# Shaping a helical minibinder against a DUF2141 protein

The target is a DUF2141 domain-containing protein from Cytophagales. Its binding site combines phenylalanine-rich strands with loops bearing hydrophobic and charged side chains.

Target sequence: MKTKYVFFGIVCLLAASRAIAQSTLEVTVKNIREAKGSVRIALFTNEQDFLKKAAHAKVVDATGKEIKVVFEGLTPGVYGVSVFHDANGNGTLDKNLMGMPTEGFAFGNNAMGMFGPPSFEKAQVTVGPGASSHVIDLKYM

Starting binder, 64 residues: DDLEYLKLISSMYNLRRMIRMLRRMLRRVRPGSRRGRRIRRMLRKAMRRMMEVQEEMQEYLAEQ

Modelled complex:
Amino acid sequence: MKTKYVFFGIVCLLAASRAIAQSTLEVTVKNIREAKGSVRIALFTNEQDFLKKAAHAKVVDATGKEIKVVFEGLTPGVYGVSVFHDANGNGTLDKNLMGMPTEGFAFGNNAMGMFGPPSFEKAQVTVGPGASSHVIDLKYM
Amino acid sequence: DDLEYLKLISSMYNLRRMIRMLRRMLRRVRPGSRRGRRIRRMLRKAMRRMMEVQEEMQEYLAEQ
Repeated sequence: MKTKYVFFGIVCLLAASRAIAQSTLEVTVKNIREAKGSVRIALFTNEQDFLKKAAHAKVVDATGKEIKVVFEGLTPGVYGVSVFHDANGNGTLDKNLMGMPTEGFAFGNNAMGMFGPPSFEKAQVTVGPGASSHVIDLKYM
Repeated sequence: DDLEYLKLISSMYNLRRMIRMLRRMLRRVRPGSRRGRRIRRMLRKAMRRMMEVQEEMQEYLAEQ
């Protein structure tokens, strides 16, 4: 009889822990100039790590003008977002001779800086419990 | 390192945009005005930072 209550308590605790780990963020990346190379999306959990140490990252093929990437198992909270399109995966100097950067970039909320990249605060998005989504438009030089 | 390159290219983009905007604004103000002096100060700061970022980009590319 007492053993039934202990087993029930353990099941409830495990269920609660699992519910916290279920948040997702879908990032839609638009304005991809070329369906070539890879797109790198990074999430940052704080200002200190912003653009230095990603908490989550995904690298996917640039398959079209728009892609969707889903991060699973997120803790609800705020995340700084950065996006980078590496259209030329080999990075040779020969492409630089044409004077055209092929790389695209963006930050959460399409945030822009003044003298450098935007702050974490301007580039952050809120991930609530359950499913969240965010749209970012790439920029090119 | 992708994050370093991201910081450099975004800085160049934003500085280019800022410099273009400041030059446009400067053409619309009186040359000796207080506003004109403020805009020129910001422009010099932005141009100096652009030169620094360009040097950092050259160093980054030399390491690749």

The binder's first helix runs from target Arg40 and Phe84, across Phe105 and Phe107, to the loop spanning Met112 to Pro117. Its second helix meets that loop at Phe115. All structures and outcomes here are computed rather than measured, so real binding may differ.

Each mutant is made from, and compared with, the working design, meaning the best binder so far.

## The first helix and its partners

Does Asp2Ile favour binding or disfavour it?

Result: Neither, the prediction suggests, so it is not kept. Isoleucine still touches target Phe84 but gives up aspartate's salt bridge to target Arg40, which therefore seems dispensable.

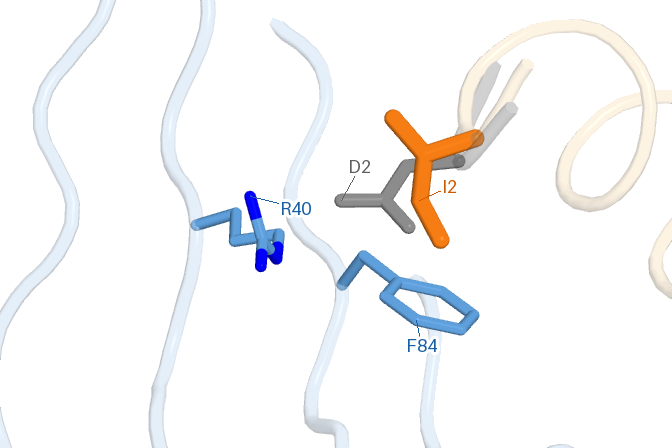
Asp2Ile beside target Arg40 and Phe84, with the old side chain gray, the new one orange and target residues blue. Only one of the repeated predictions is pictured each time, with dashes for its possible hydrogen bonds; a bond that most other predictions lack is treated as absent in the text.

Do Asp2Val, Leu3Ala, Met12Leu and Arg49Leu together improve recognition of the target?

Result: No, predicted recognition worsens greatly. Binder Ala3 keeps target Leu51 but loses Phe44 and Lys52. The salt bridge disappears, and binder position 49 leaves target Phe115. Lost packing may outweigh the contacts gained elsewhere, though no single mutation can be blamed.

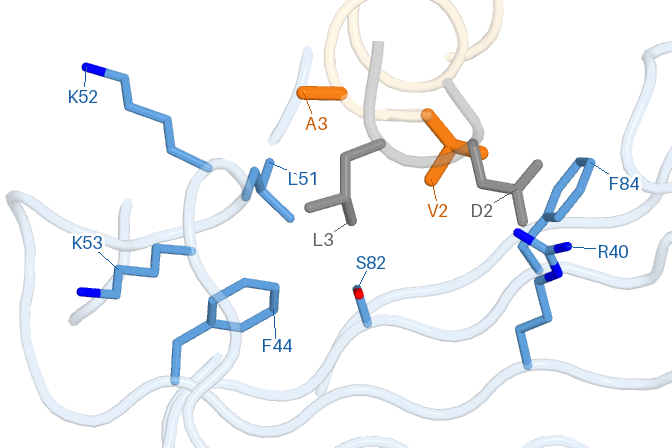
Leu3Ala and Asp2Val near target Arg40, Phe44, Leu51, Lys52 and Phe84.

If we introduce Tyr13Arg, should we expect the binder to improve?

Result: No, expect a steep decline. The tyrosine nestles among target Phe105, Met112, Lys139, Tyr140 and Met141, whereas the mutant cannot be placed reliably. A flexible, charged chain is probably a poor substitute for a ring in this largely hydrophobic pocket.

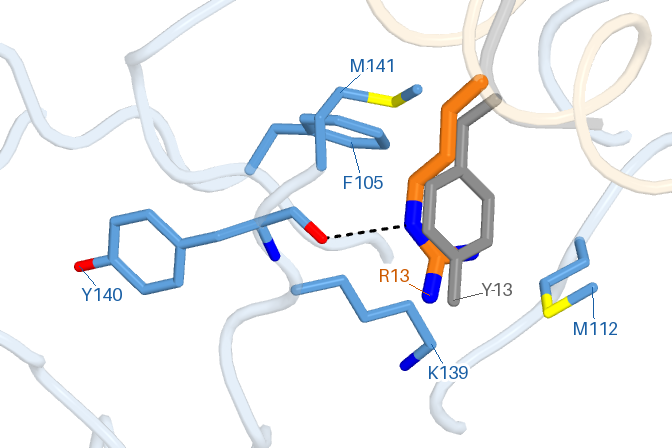
Tyr13Arg among target Phe105, Met112, Lys139, Tyr140 and Met141.

Would Met18Ser disrupt binding to the target?

Result: No, it enhances predicted binding, and this mutant becomes the working design. Methionine rests against target Met114, while serine hydrogen-bonds to that residue's backbone. A short polar side chain appears to suit the exposed edge of this loop.

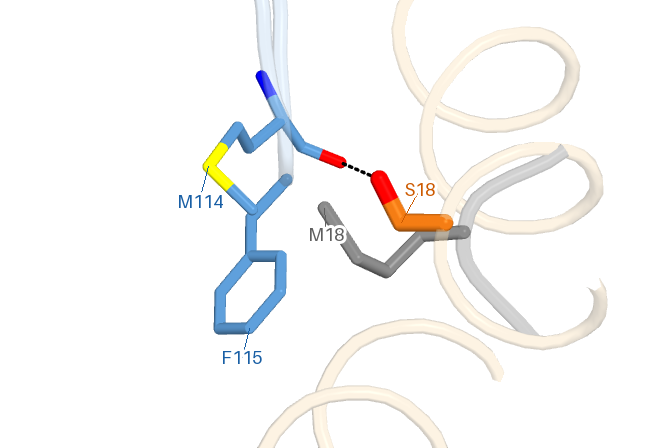
Met18Ser beside target Met114 and Phe115.

Up, down or flat: how does the mutant with Leu3Asp, Lys7Tyr, Ser10Ala and Glu55Gln affect binding?

Result: Flat in the prediction, and it is set aside. Binder Asp3 trades contact with target Lys52 for a salt bridge to Arg40. Binder Tyr7 loses target Leu51 but keeps Pro117, which binder Ala10 now also touches. Position 55 stays off the interface. Gains and losses may cancel.

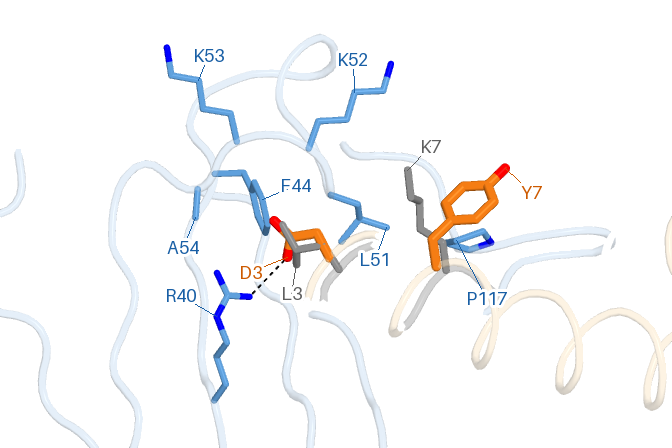
Leu3Asp and Lys7Tyr near target Arg40, Phe44, Leu51, Lys52 and Pro117.

## The aromatic centre and neighbouring loop

Does combining Ser11Asn, Tyr13Met, Lys45Arg and Ala46Ile favour binding or disfavour it?

Result: It strongly disfavours predicted binding, leaving no trustworthy arrangement of the complex. In the working design, positions 11, 45 and 46 lie by target Phe115, and Tyr13 fills its pocket. Losing that ring is a plausible cause, given Tyr13Arg, but the other mutations may contribute.

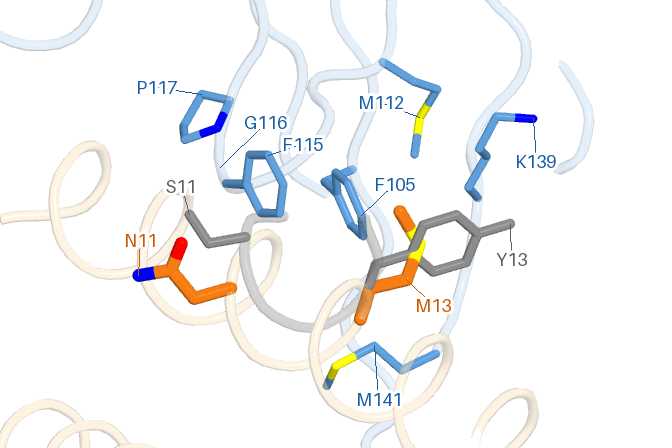
Tyr13Met and Ser11Asn near target Phe105, Met112, Phe115 and Met141.

Do Lys7Phe, Ile9Met, Ser10Met and Ala46Ser confer improved recognition?

Result: No, modelled recognition is far worse, and the binder's placement becomes uncertain. Before mutation, binder Ile9 and Ser10 lie against target Phe105, with binder Lys7 and Ala46 on the surrounding loops. Methionine may be too long for position 10, although this mutant does not isolate it.

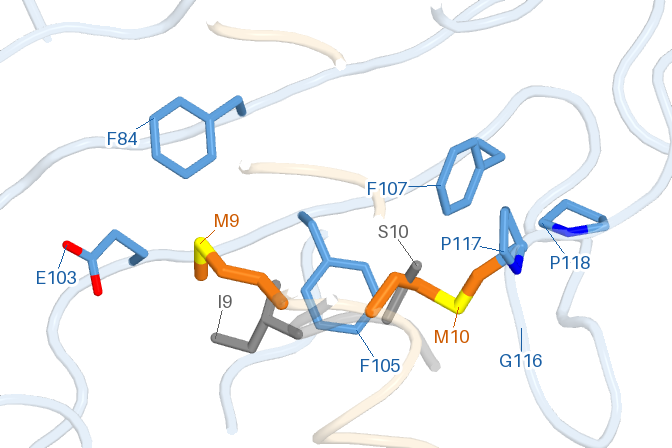
Ser10Met and Ile9Met near target Phe84, Glu103, Phe105, Phe107 and Pro117.

Should we expect Asn14Ser to improve the binder?

Result: No, expect no meaningful change, so Asn14 stays. Serine preserves the hydrogen bond to the backbone of target Gly116, while its packing shifts from target Gly113 to Gly116. Either small polar residue seems adequate.

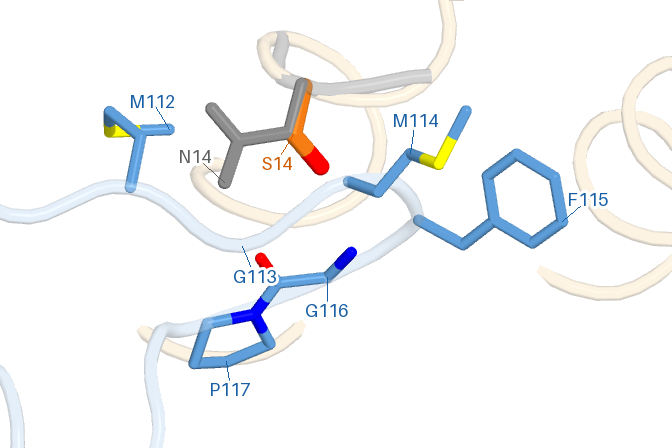
Asn14Ser against the target loop from Met112 to Pro117.

Would Leu15Met disrupt binding?

Result: Yes, predicted binding weakens. Both side chains lean on target Phe115, so the contacts do not explain the decline.

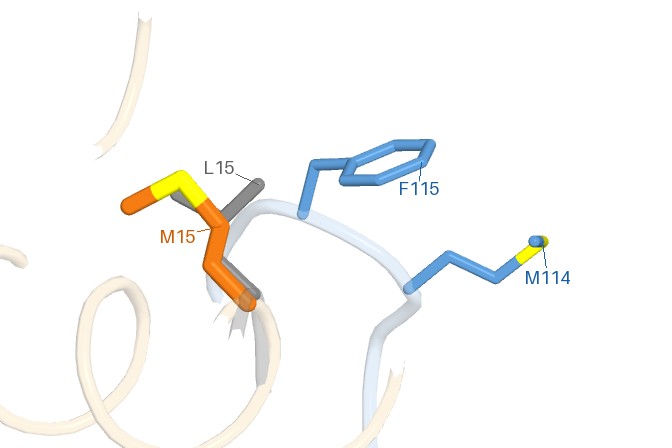
Leu15Met beside target Met114 and Phe115.

Up, down or flat: where do Leu3Val, Leu6His, Asn14Gln and Arg16Ala take binding?

Result: Far down in the prediction, with no dependable fit to inspect. Binder Leu6 normally covers target Phe105 and Phe107, where a more polar histidine may sit badly. The other mutations also put contacts at risk, including those with target Phe44, Gly116 and Met141.

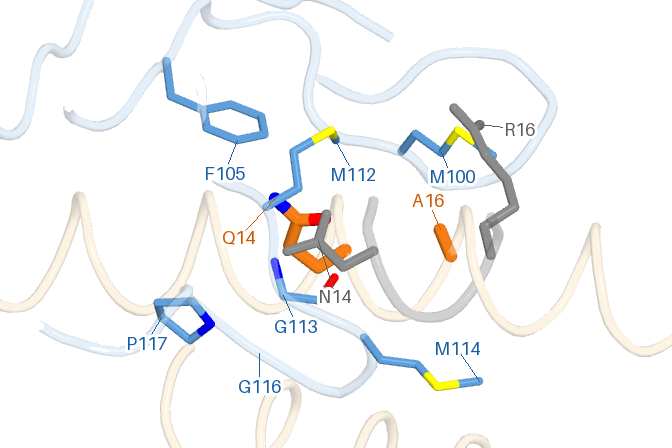
Asn14Gln and Arg16Ala near target Met100, Phe105, Gly113 and Gly116.

## The two ends of the interface

Does Tyr5Phe favour binding or disfavour it?

Result: Neither, as modelled, and Tyr5 remains. The ring still meets target Phe84 and Glu103. Removing the hydroxyl removes a hydrogen bond to that glutamate, apparently at little cost.

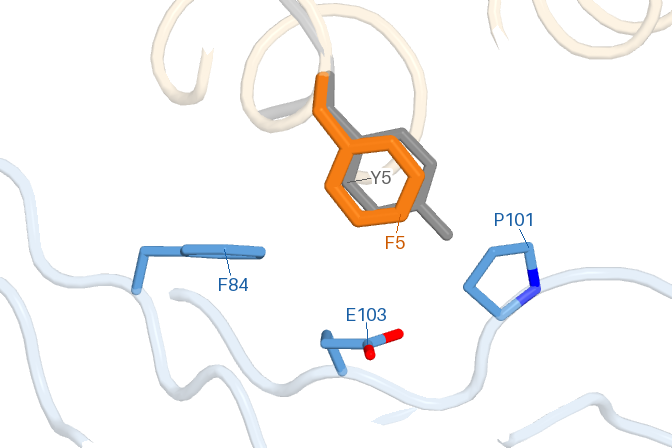
Tyr5Phe beside target Phe84, Pro101 and Glu103.

Do Leu3Phe, Ser10Thr, Asn14Ser and Ser18Met improve recognition?

Result: No, predicted recognition is about the same, and the working design stands. Binder Phe3 additionally reaches target Ala42 and Ala54, while binder Thr10 and Ser14 engage more of the Met112 to Pro117 loop. However, binder position 18 loses its hydrogen bond, and binder Asp2 leaves target Arg40 and Phe84. New contacts need not bring a net gain.

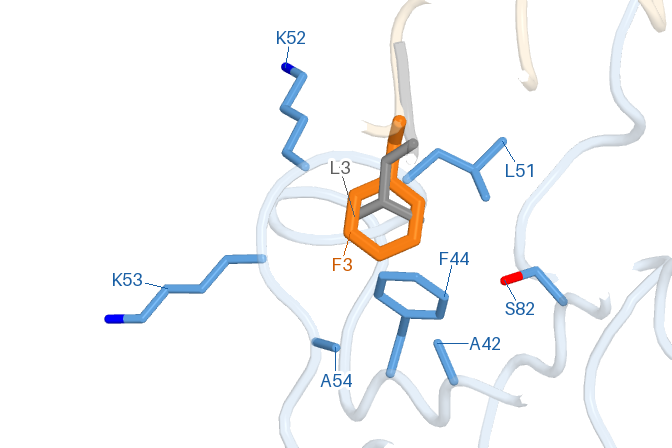
Leu3Phe among target Ala42, Phe44, Leu51, Lys52 and Ala54.

If we introduce Ala46Ile, should we expect an improvement?

Result: No, expect a decline. Both residues contact target Phe115 from the second helix. Farther away, binder Leu6 gains target Phe84, and binder Tyr5 loses its hydrogen bond to target Glu103. That bond seems expendable from Tyr5Phe, so a likelier cause is that the added bulk shifts the binder.

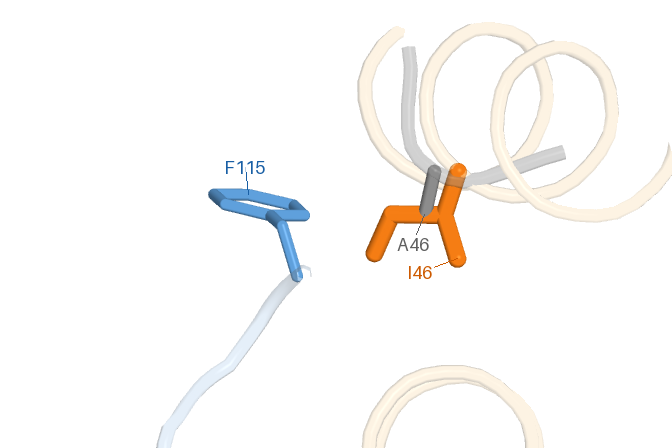
Ala46Ile beside target Phe115.

Would Asp2Glu disrupt binding?

Result: No, computed binding looks undisturbed, and Asp2 is retained. The longer acid makes the same salt bridge to target Arg40 and still touches Phe84, consistent with a tolerant position.

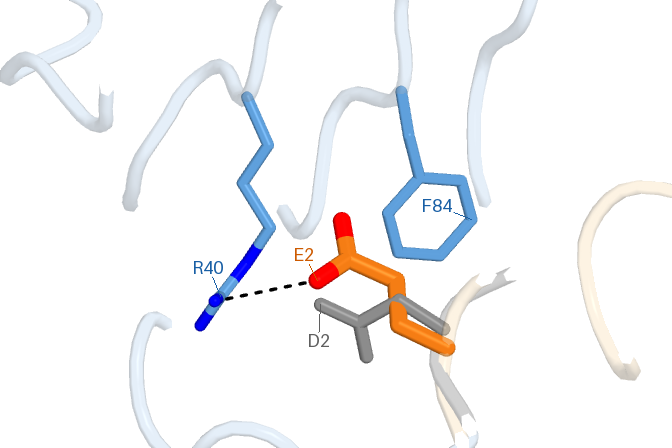
Asp2Glu beside target Arg40 and Phe84.

## The surface from target Phe105 to Phe115

Up, down or flat: how do Ile9Lys, Arg17Phe, Met21Phe and Arg49Phe affect binding?

Result: Sharply down in the prediction, which settles on no reliable complex. Binder Ile9 ordinarily touches target Phe105 and Met141, where burying a lysine's charge could be costly. The new phenylalanines replace residues near target Met112, Met114 and Phe115, so crowding is also possible.

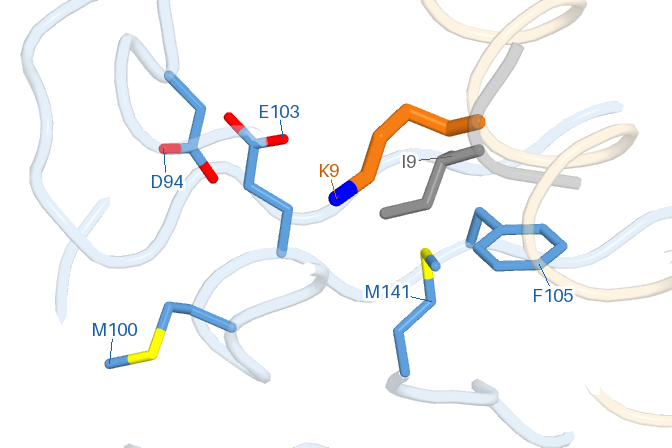
Ile9Lys near target Asp94, Met100, Glu103, Phe105 and Met141.

Does combining Met12Leu, Tyr13Glu, Asn14Leu and Ser18Trp favour binding or disfavour it?

Result: It heavily disfavours modelled binding, and the binder's position is unresolved. An acid replaces the pocket-filling tyrosine, while positions 14 and 18 lose the small side chains that bond to the backbone of target Gly116 and Met114. Any of these losses could matter.

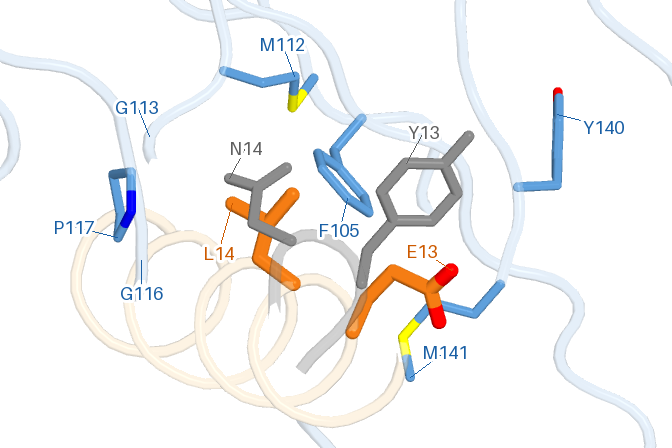
Tyr13Glu and Asn14Leu near target Phe105, Met112, Gly116, Tyr140 and Met141.

Do Lys7Tyr, Ser10Ala, Leu15Thr and Ala46Gly confer improved recognition?

Result: Yes, predicted recognition improves, and all four enter the working design. Binder Thr15 keeps leucine's contact with target Phe115 and adds a hydrogen bond to its backbone. Binder Gly46 only grazes that residue, but binder Arg49 now bonds to its backbone too, and binder Met42 settles against target Met114 and Phe115.

Binder Tyr7 and Ala10 touch target Pro117, as they do in the earlier flat mutant that contains them. This hints that smaller residues at 15 and 46 help by letting the loop approach, but no mutation is isolated here.

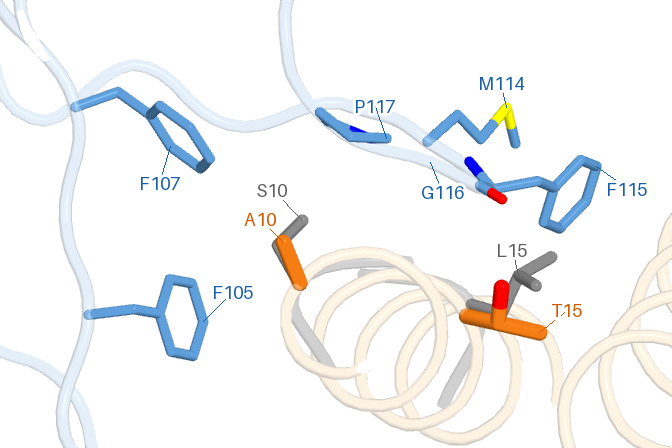
Ser10Ala and Leu15Thr near target Phe105, Phe107, Phe115 and Pro117.

If we introduce Lys45Arg, should we expect the binder to improve?

Result: No, expect little change, so Lys45 stays. Arginine lies against target Phe115, which lysine only brushes, but the extra contact brings no evident benefit.

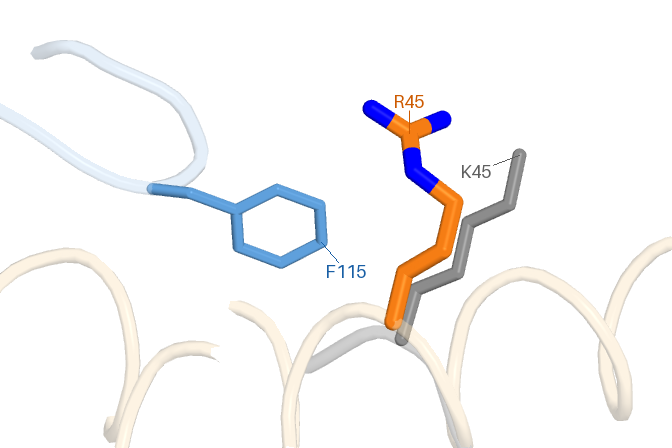
Lys45Arg beside target Phe115.

## The whole interface

The best design carries Lys7Tyr, Ser10Ala, Leu15Thr, Met18Ser and Ala46Gly. It is predicted to be far better than the starting binder, and its interface is modelled with confidence.

Final sequence: DDLEYLYLIASMYNTRRSIRMLRRMLRRVRPGSRRGRRIRRMLRKGMRRMMEVQEEMQEYLAEQ

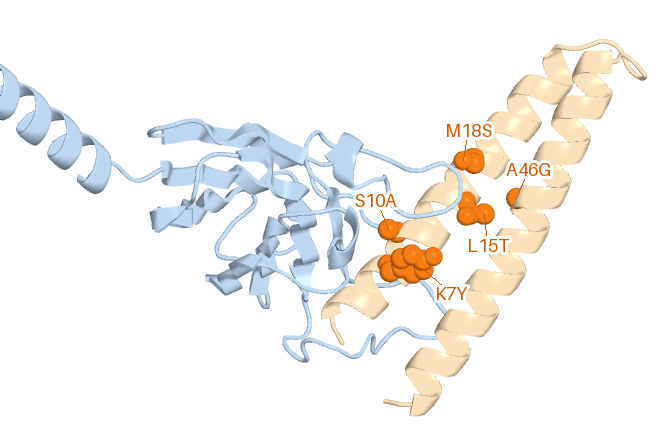
The final complex, with the target pale blue, the binder pale orange and side chains that differ from the start as orange spheres.

At the centre, the predictions favour a hydrophobic binder face, with Leu6, Ile9 and a small residue at 10 covering the patch around target Phe105 and Phe107. They also favour keeping binder Tyr13 in its pocket, since every mutant replacing it fares far worse.

Along the target's Met112 to Pro117 loop, they favour short polar side chains that bond to the backbone: asparagine or serine at binder position 14, serine at 18 and, as part of a combination, threonine at 15. A very small residue at 46 accompanies closer contact from binder Met42 and Arg49. Binder positions 2, 5 and 45 tolerate the single mutations tried, without gain.

The predictions argue against arginine at 13, methionine at 15 and isoleucine at 46. Less certainly, because the evidence comes from combined mutations, they discourage polar or charged residues at 6 and 9, a long side chain at 10, and added bulk at 14.